# Minibinder variants against a Cellulomonas RsiG-like protein

The target was an RsiG-like domain-containing protein from Cellulomonas.

Target sequence: MTSSALGHPLDELRQERRALRAEQARVGRWRRVVRARMDLVVASAARPEDLGAGMASVLPVDVVLEAPPPAALAGALEGTAAVREVGVLPALRDLDARLARYEDGVEQALHRVTDRLVERLARDPGAVAGLLARTTGRG

Starting binder sequence: SKLQTLQVMVALYQAAPDKKDHVEMLDKLAKVTPQKAFVLKKRDLLENSDEAFKEFEKFAESFVAAVKAAN

Folding the sequences together gives this model.
């Protein structure tokens, strides 16, 4: 890499865009995790009723036998008390709001890099042939 | 020319192969290209037809392969 090579401006923009797209995906995944935890807290705030009570008169017996007993349902939530604690909701909401602001900043940067990429290609169509012809990277 | 503009569209497809992203890039291209009407017509076709988008994908991939083979 030398100053005479200068890293081709189109290749630099493509790399910046790729990095921003990857970061956008990462922040999106973190928001899904945070929101899933908030959803768990909200969903478990009200105690759901047991299943199957009184259903033998309206459901086939083989269906009624599939109703999980209360112990099995309680077992599914075993070890989650800290994750389900309603007191964490304000912190989770603050974290999600911060992630939203970061995601917006990443998205805005992505739009700016994309605009520059499109503008350079539109102004110099001859550079397109070189870009498309570039084979394998130099590893 | 329209051929050069189509080549630009192929380069943009390589950068953003997802349909939604590609349509957004074509919107941006329409703002800066002398071939605005051509770009917008293609953009509308690709947005509104999955078959048209698949045909464009095949064209773009074949075009890149042909360009690489010529070099």
């Amino acid at each position: 890499m030398t100053s005479s090579a200068l890293g081709h401006p189109l290749d630099e923009l493509r790399q910046e865009r790729r990095a921003l797209r990857a970061e956008q995906a990462r922040v999106g995944r973190w928001r899904r995790v945070v929101r899933a935890r908030m959803d768990l807290v909200v969903a478990s705030a009200a105690r759901p009723e047991d299943l199957g009570a009184g259903m033998a008169s309206v459901l086939p017996v083989d269906v009624v036998l599939e109703a999980p007993p209360p112990a099995a349902l309680a077992g599914a939530l075993e070890g989650t008390a800290a994750v389900r604690e309603v007191g964490v909701l304000p912190a989770l909401r603050d974290l999600d709001a911060r992630l939203a602001r970061y995601e917006d900043g990443v998205e805005q940067a992505l739009h700016r890099v994309t605009d520059r990429l499109v503008e350079r290609l539109a102004r110099d169509p001859g550079a397109v042939a070189g870009l498309l012809a570039r084979t394998t990277g130099r590893g | 020319s329209k051929l050069q503009t189509l080549q630009v569209m192929v380069a943009l497809y390589q950068a953003a192969p997802d349909k939604k992203d590609h349509v957004e890039m074509l919107d941006k291209l329409a703002k800066v290209t002398p071939q605005k009407a051509f770009v917008l017509k293609k953009r509308d076709l690709l947005e509104n037809s999955d078959e048209a988008f698949k045909e464009f994908e095949k064209f773009a991939e074949s075009f890149v392969a042909a360009v690489k083979a010529a070099n």

All structures and binding outcomes described here were predicted by computation, and none was measured.

## Step 1: V8M

V8M, in the binder's first helix, gave a poorer predicted binder. Val8 had rested against target Leu121, whereas the methionine variant could not be placed reliably on the target. The longer side chain may not have fitted a space suited to compact valine. The starting design remained the running best.

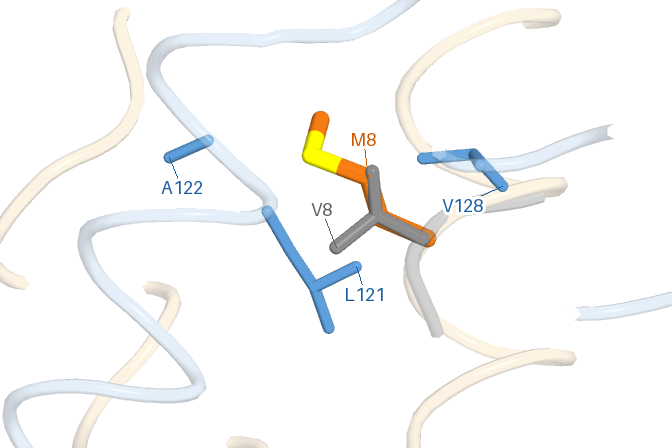
V8M near target Leu121, Ala122 and Val128, with the old side chain in gray, the new one in orange and target residues in blue. Dashes in these pictures mark polar contacts in a single prediction; the text follows the consensus of the predictions, so the two can differ.

## Step 2: F63A

F63A, in the fourth helix, was predicted to be neutral. The ring of Phe63 had lain against target Leu132, and alanine kept no consistent contact. Binder Val10, Gln14 and Val67 also met that leucine, which may have made the ring dispensable. The mutation was not kept.

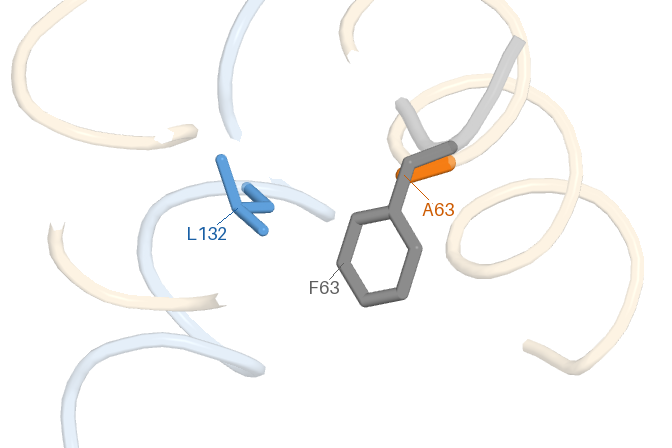
F63A beside target Leu132.

## Step 3: V67K

Predicted affinity changed little with V67K, further along the fourth helix. Valine had sat against target Leu132 and Ala133, while lysine only grazed Ala129 and Ala133. Binder Leu12 also lost its contact with target Val118. The contacts did not explain why these losses cost so little, and Val67 stayed.

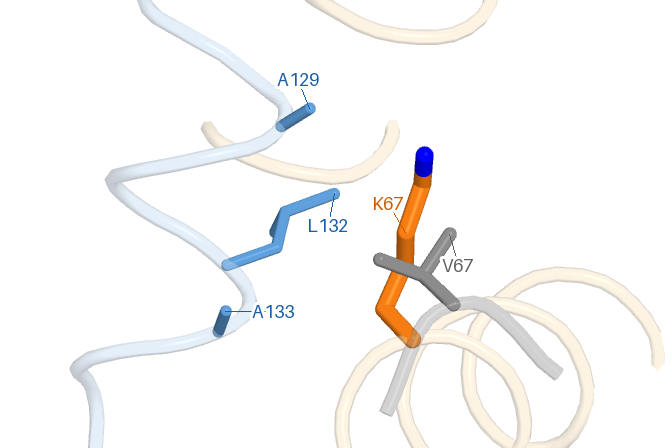
V67K with target Ala129, Leu132 and Ala133.

## Step 4: A16E

A16E, in the loop after the first helix, was predicted to be tolerated, without benefit. Alanine had brushed target Arg17, and glutamate reached target Arg21 to form a salt bridge. Binder Val8 gained contact with target Ala122, as did binder Ala11 with target Leu121 and Leu132. However, binder Gln4 left target Pro125, and the backbone of binder Ala15 lost its hydrogen bond to Arg17. Gains and losses may have cancelled, and the running best was unchanged.

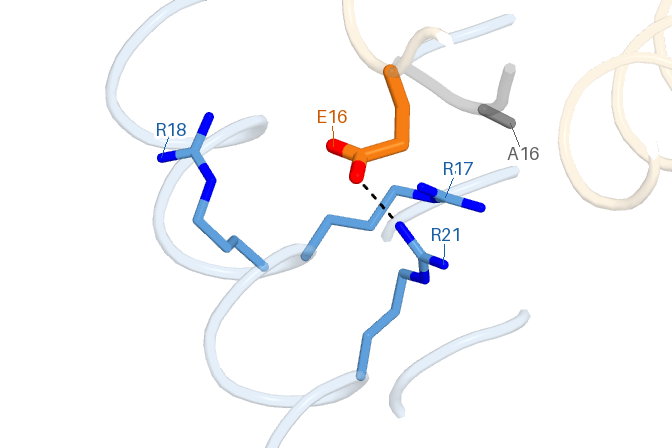
A16E alongside target Arg17, Arg18 and Arg21.

## Step 5: K68W

With K68W, near the end of the fourth helix, predicted affinity fell. Lysine had only skimmed target Leu132, Ala133 and Thr135, whereas tryptophan lay against Ala133 and Thr136. Despite the closer contact, a bulky aromatic ring may have been ill suited to the place where the target's helix gave way to a polar loop. Lys68 was retained.

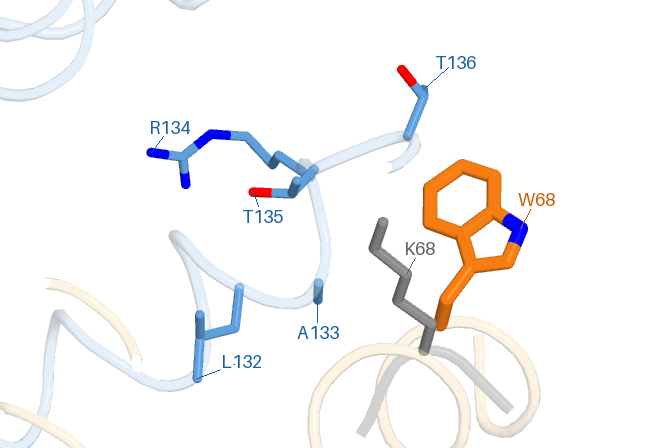
K68W with target Leu132, Ala133, Arg134, Thr135 and Thr136.

## Step 6: N71L

N71L, at the binder's C-terminus, was predicted to be deleterious and was dropped. Leucine settled against target Ala133, which asparagine had scarcely reached. So small a partner may have left much of the hydrophobic side chain exposed, although the contacts alone did not account for the decline.

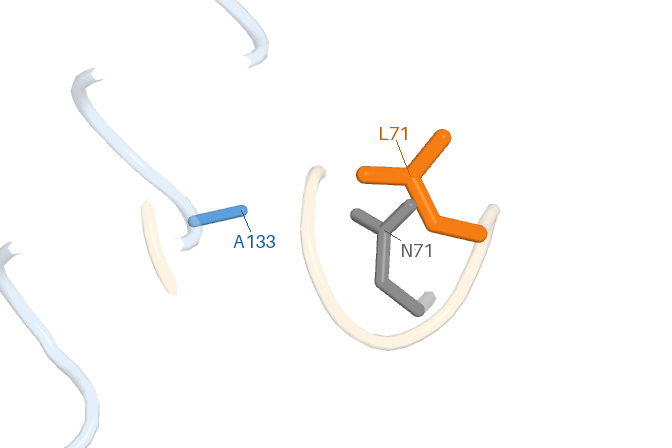
N71L next to target Ala133.

## Step 7: A11I

The first-helix variant A11I was predicted to bind worse. Alanine had lightly touched target Leu121, Val128, Leu131 and Leu132, and isoleucine pressed against this whole hydrophobic patch. Binder Gln7 and Val32 gained contact with target Val128 and Ala122, respectively, but binder Val10 lost target Leu132. The larger, branched residue may have disturbed how the helices sat together, even though its chemistry matched the patch. Ala11 stayed.

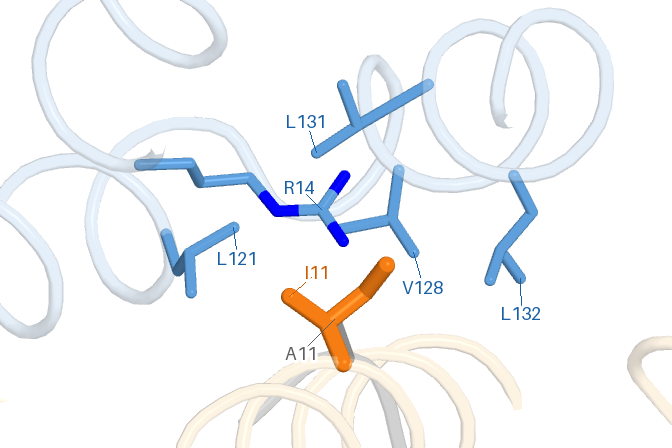
A11I among target Arg14, Leu121, Val128, Leu131 and Leu132.

## Step 8: A16I

A16I left predicted affinity about where it was. In place of alanine's glancing contact with target Arg17, isoleucine leaned from the loop onto both Arg17 and Leu117. Binder Val8 picked up target Ala122, and binder Ala11 picked up target Leu121 and Val128. In exchange, binder Gln4 and Val10 parted from target Pro125 and Leu132, respectively, and the backbone hydrogen bond from binder Ala15 to Arg17 disappeared. As with glutamate, the trade appeared even, and the mutation was not adopted.

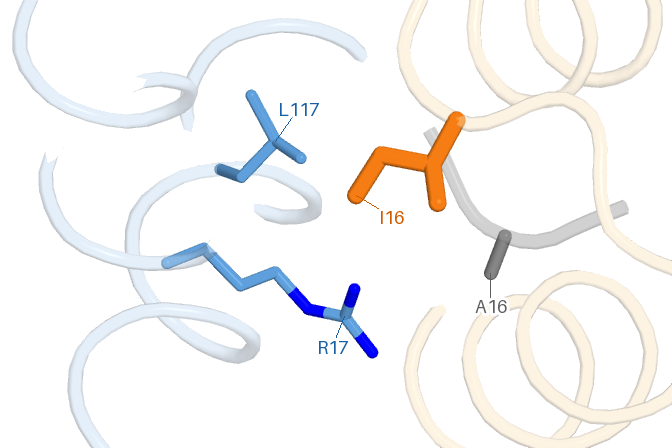
A16I beside target Arg17 and Leu117.

## Step 9: L29S

L29S, in the second helix, was predicted to be severely damaging. Leu29 had made hydrophobic contact with target Val118, and with serine no dependable bound arrangement emerged. A small polar side chain probably could not cover the valine, suggesting that this contact helped anchor the helix. Leu29 was kept.

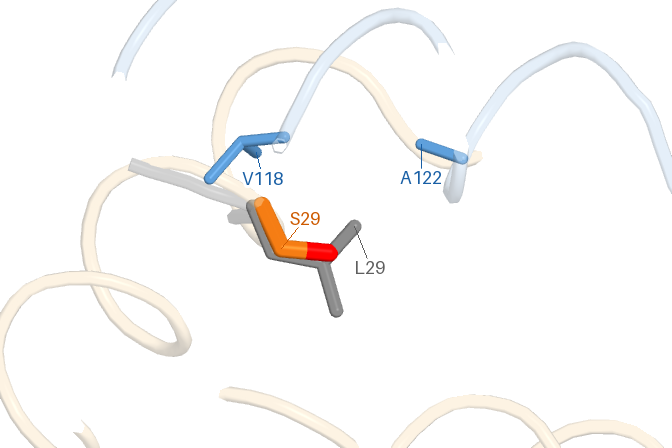
L29S with target Val118 and Ala122.

## Step 10: A16L

A16L produced a far poorer predicted binder and was discarded. Alanine had made only marginal contact with target Arg17, and the leucine complex was too uncertain to interpret. Since glutamate and isoleucine had been tolerated in this loop, neither size nor hydrophobicity alone explained the result. Leucine's particular shape may have mattered.

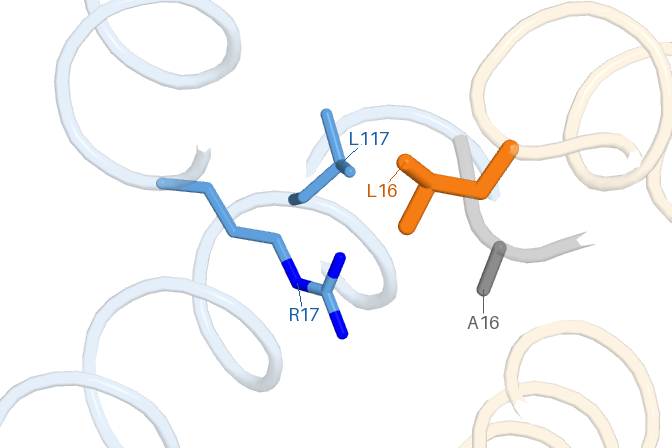
A16L near target Arg17 and Leu117.

## Step 11: N71T

N71T was predicted to bind about as well as the running best. Threonine firmed up the terminal residue's faint contact with target Ala133, as leucine had, but without the penalty, perhaps because it was smaller and more polar. Closer contact here had helped neither variant, and Asn71 remained.

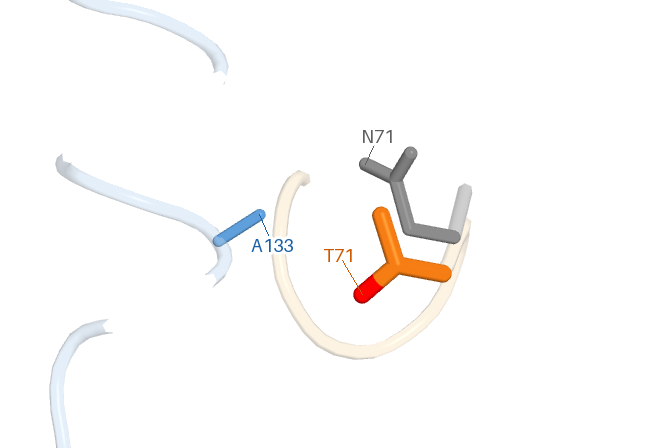
N71T beside target Ala133.

## Step 12: M25W

Predicted affinity fell sharply with M25W, in the second helix. Methionine had fitted against target Arg17 and Thr114, while the tryptophan variant had no trustworthy position on the target. A rigid double ring probably could not occupy the space used by a slender, flexible chain. The running best kept Met25.

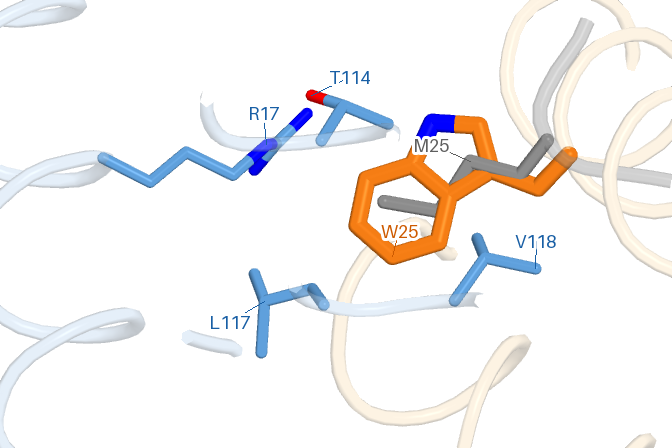
M25W among target Arg17, Thr114, Leu117 and Val118.

## Step 13: Q35N

Q35N, in the loop after the second helix, was predicted to be neutral. Neither glutamine nor the shorter asparagine engaged the target consistently, which fitted a position outside the interface. Binder Val64 gained contact with target Leu132 to no evident advantage, and the mutation was not carried forward.

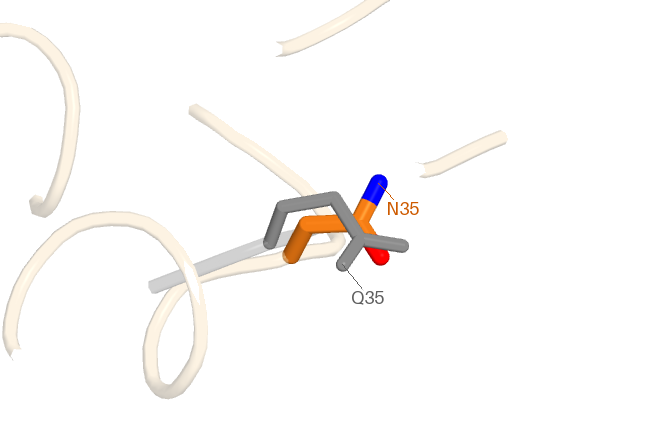
Q35N, with no target residue close enough to be drawn.

## Step 14: V64T

With V64T, in the fourth helix, predicted affinity rose sharply. Valine had hardly reached target Leu132, whereas threonine sat against it. Binder Ala11 also gained contact with target Val128, and binder Val67 with target Ala129.

The swap replaced a methyl group with a hydroxyl while keeping nearly the same shape, yet no hydrogen bond from Thr64 to the target appeared. Better seating of the first and fourth helices was a plausible cause, although the contacts did not fully explain so large a gain. The V64T variant became the running best.

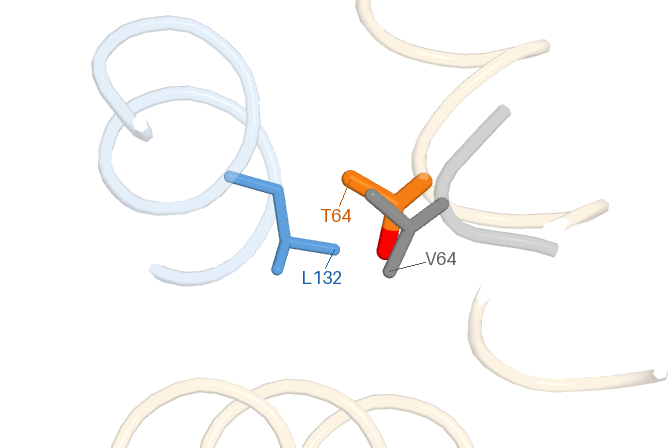
V64T next to target Leu132.

## Step 15: K68N

Added to V64T, K68N made little difference to predicted binding. In this background, Lys68 had contacted target Ala133 and Thr135 and hydrogen-bonded to the Thr135 backbone. Asparagine kept Ala133 and bonded to the backbone of target Leu132 instead.

Elsewhere, binder Val8 and Ala11 gained target Ala122 and Leu121, respectively, while binder Gln4 and Val8 lost target Pro125. Binder Gln14 exchanged its Leu132 contact for a backbone hydrogen bond to target Arg138. Unlike tryptophan in the earlier background, a small polar residue seemed an adequate substitute for lysine. The running best still carried V64T alone.

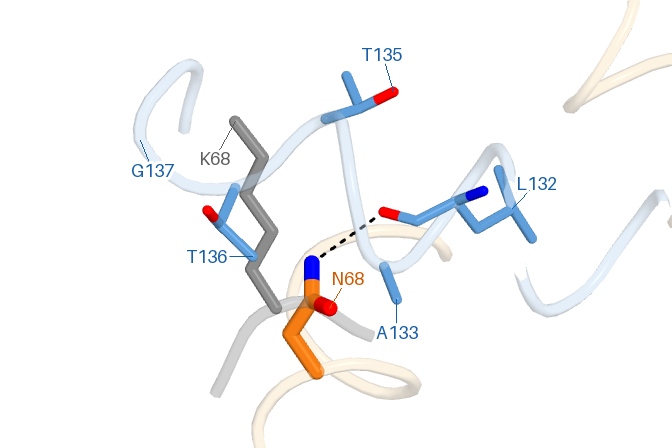
K68N with target Leu132, Ala133, Thr135, Thr136 and Gly137.

## Step 16: E24D

E24D, in the second helix, was predicted to be neutral. Neither acidic side chain held a lasting contact with the target, so shortening it while preserving the charge probably changed little at the interface. Glu24 stayed.

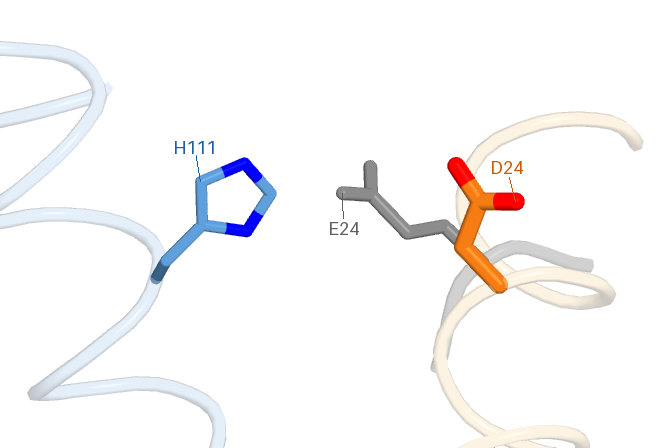
E24D near target His111.

## Step 17: A15Q

A15Q, at the end of the first helix, gave a better predicted binder. In the running best, alanine had contacted target Arg14. Glutamine kept that contact, extended to target Leu117 and hydrogen-bonded through its backbone to target Arg17.

Nearby, binder Tyr13 met target Arg138 and bonded to it through its own backbone, and the backbones of binder Gln14 and target Gly139 formed a hydrogen bond. Binder Leu12 lost contact with target Leu121. Glutamine's longer reach and the engagement of the target's tail probably outweighed that loss, and A15Q was carried forward.

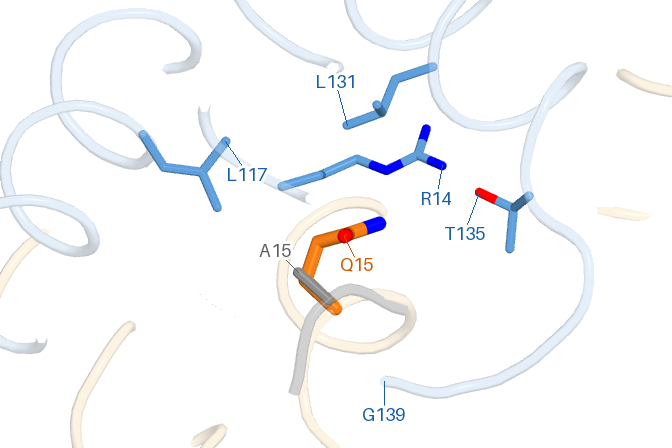
A15Q among target Arg14, Leu117, Leu131, Thr135 and Gly139.

## V64T+A15Q

The best design overall was V64T+A15Q. It was predicted to bind far better than the starting design, and its interface was modelled with confidence.

Final binder sequence: SKLQTLQVMVALYQQAPDKKDHVEMLDKLAKVTPQKAFVLKKRDLLENSDEAFKEFEKFAESFTAAVKAAN

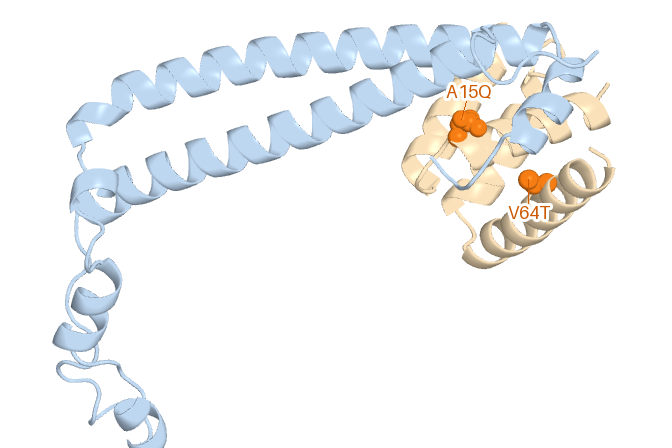
The whole V64T+A15Q complex, with the target in pale blue, the binder in pale orange and the side chains that differ from the start as orange spheres.

The predictions favored a binder that covered the target's hydrophobic surface from Val118 to Ala133 with closely fitting side chains. In the final model, binder Met25 and Leu29 lay against target Val118, and their variants suggested a need for a flexible hydrophobic residue at 25 and a substantial one at 29. Compact residues were preferred at binder Val8 and Ala11, facing target Leu121 and Val128. Salt bridges joined binder Asp21 to target Arg17 and Arg21, binder Lys28 to target Asp115, and binder Glu57 to target Arg138, although no step tested them.

The predicted gains came from uncharged polar residues: threonine at binder position 64, against target Leu132, and glutamine at 15, reaching target Arg14 and Leu117. Binder positions 24, 35, 63 and 67 tolerated the substitutions tried, and polar side chains suited 68 and 71. The predictions disfavored methionine at 8, isoleucine at 11, leucine at 16 or 71, tryptophan at 25 or 68, and serine at 29. Added hydrophobic bulk never raised predicted affinity in this series, even where it made new contacts.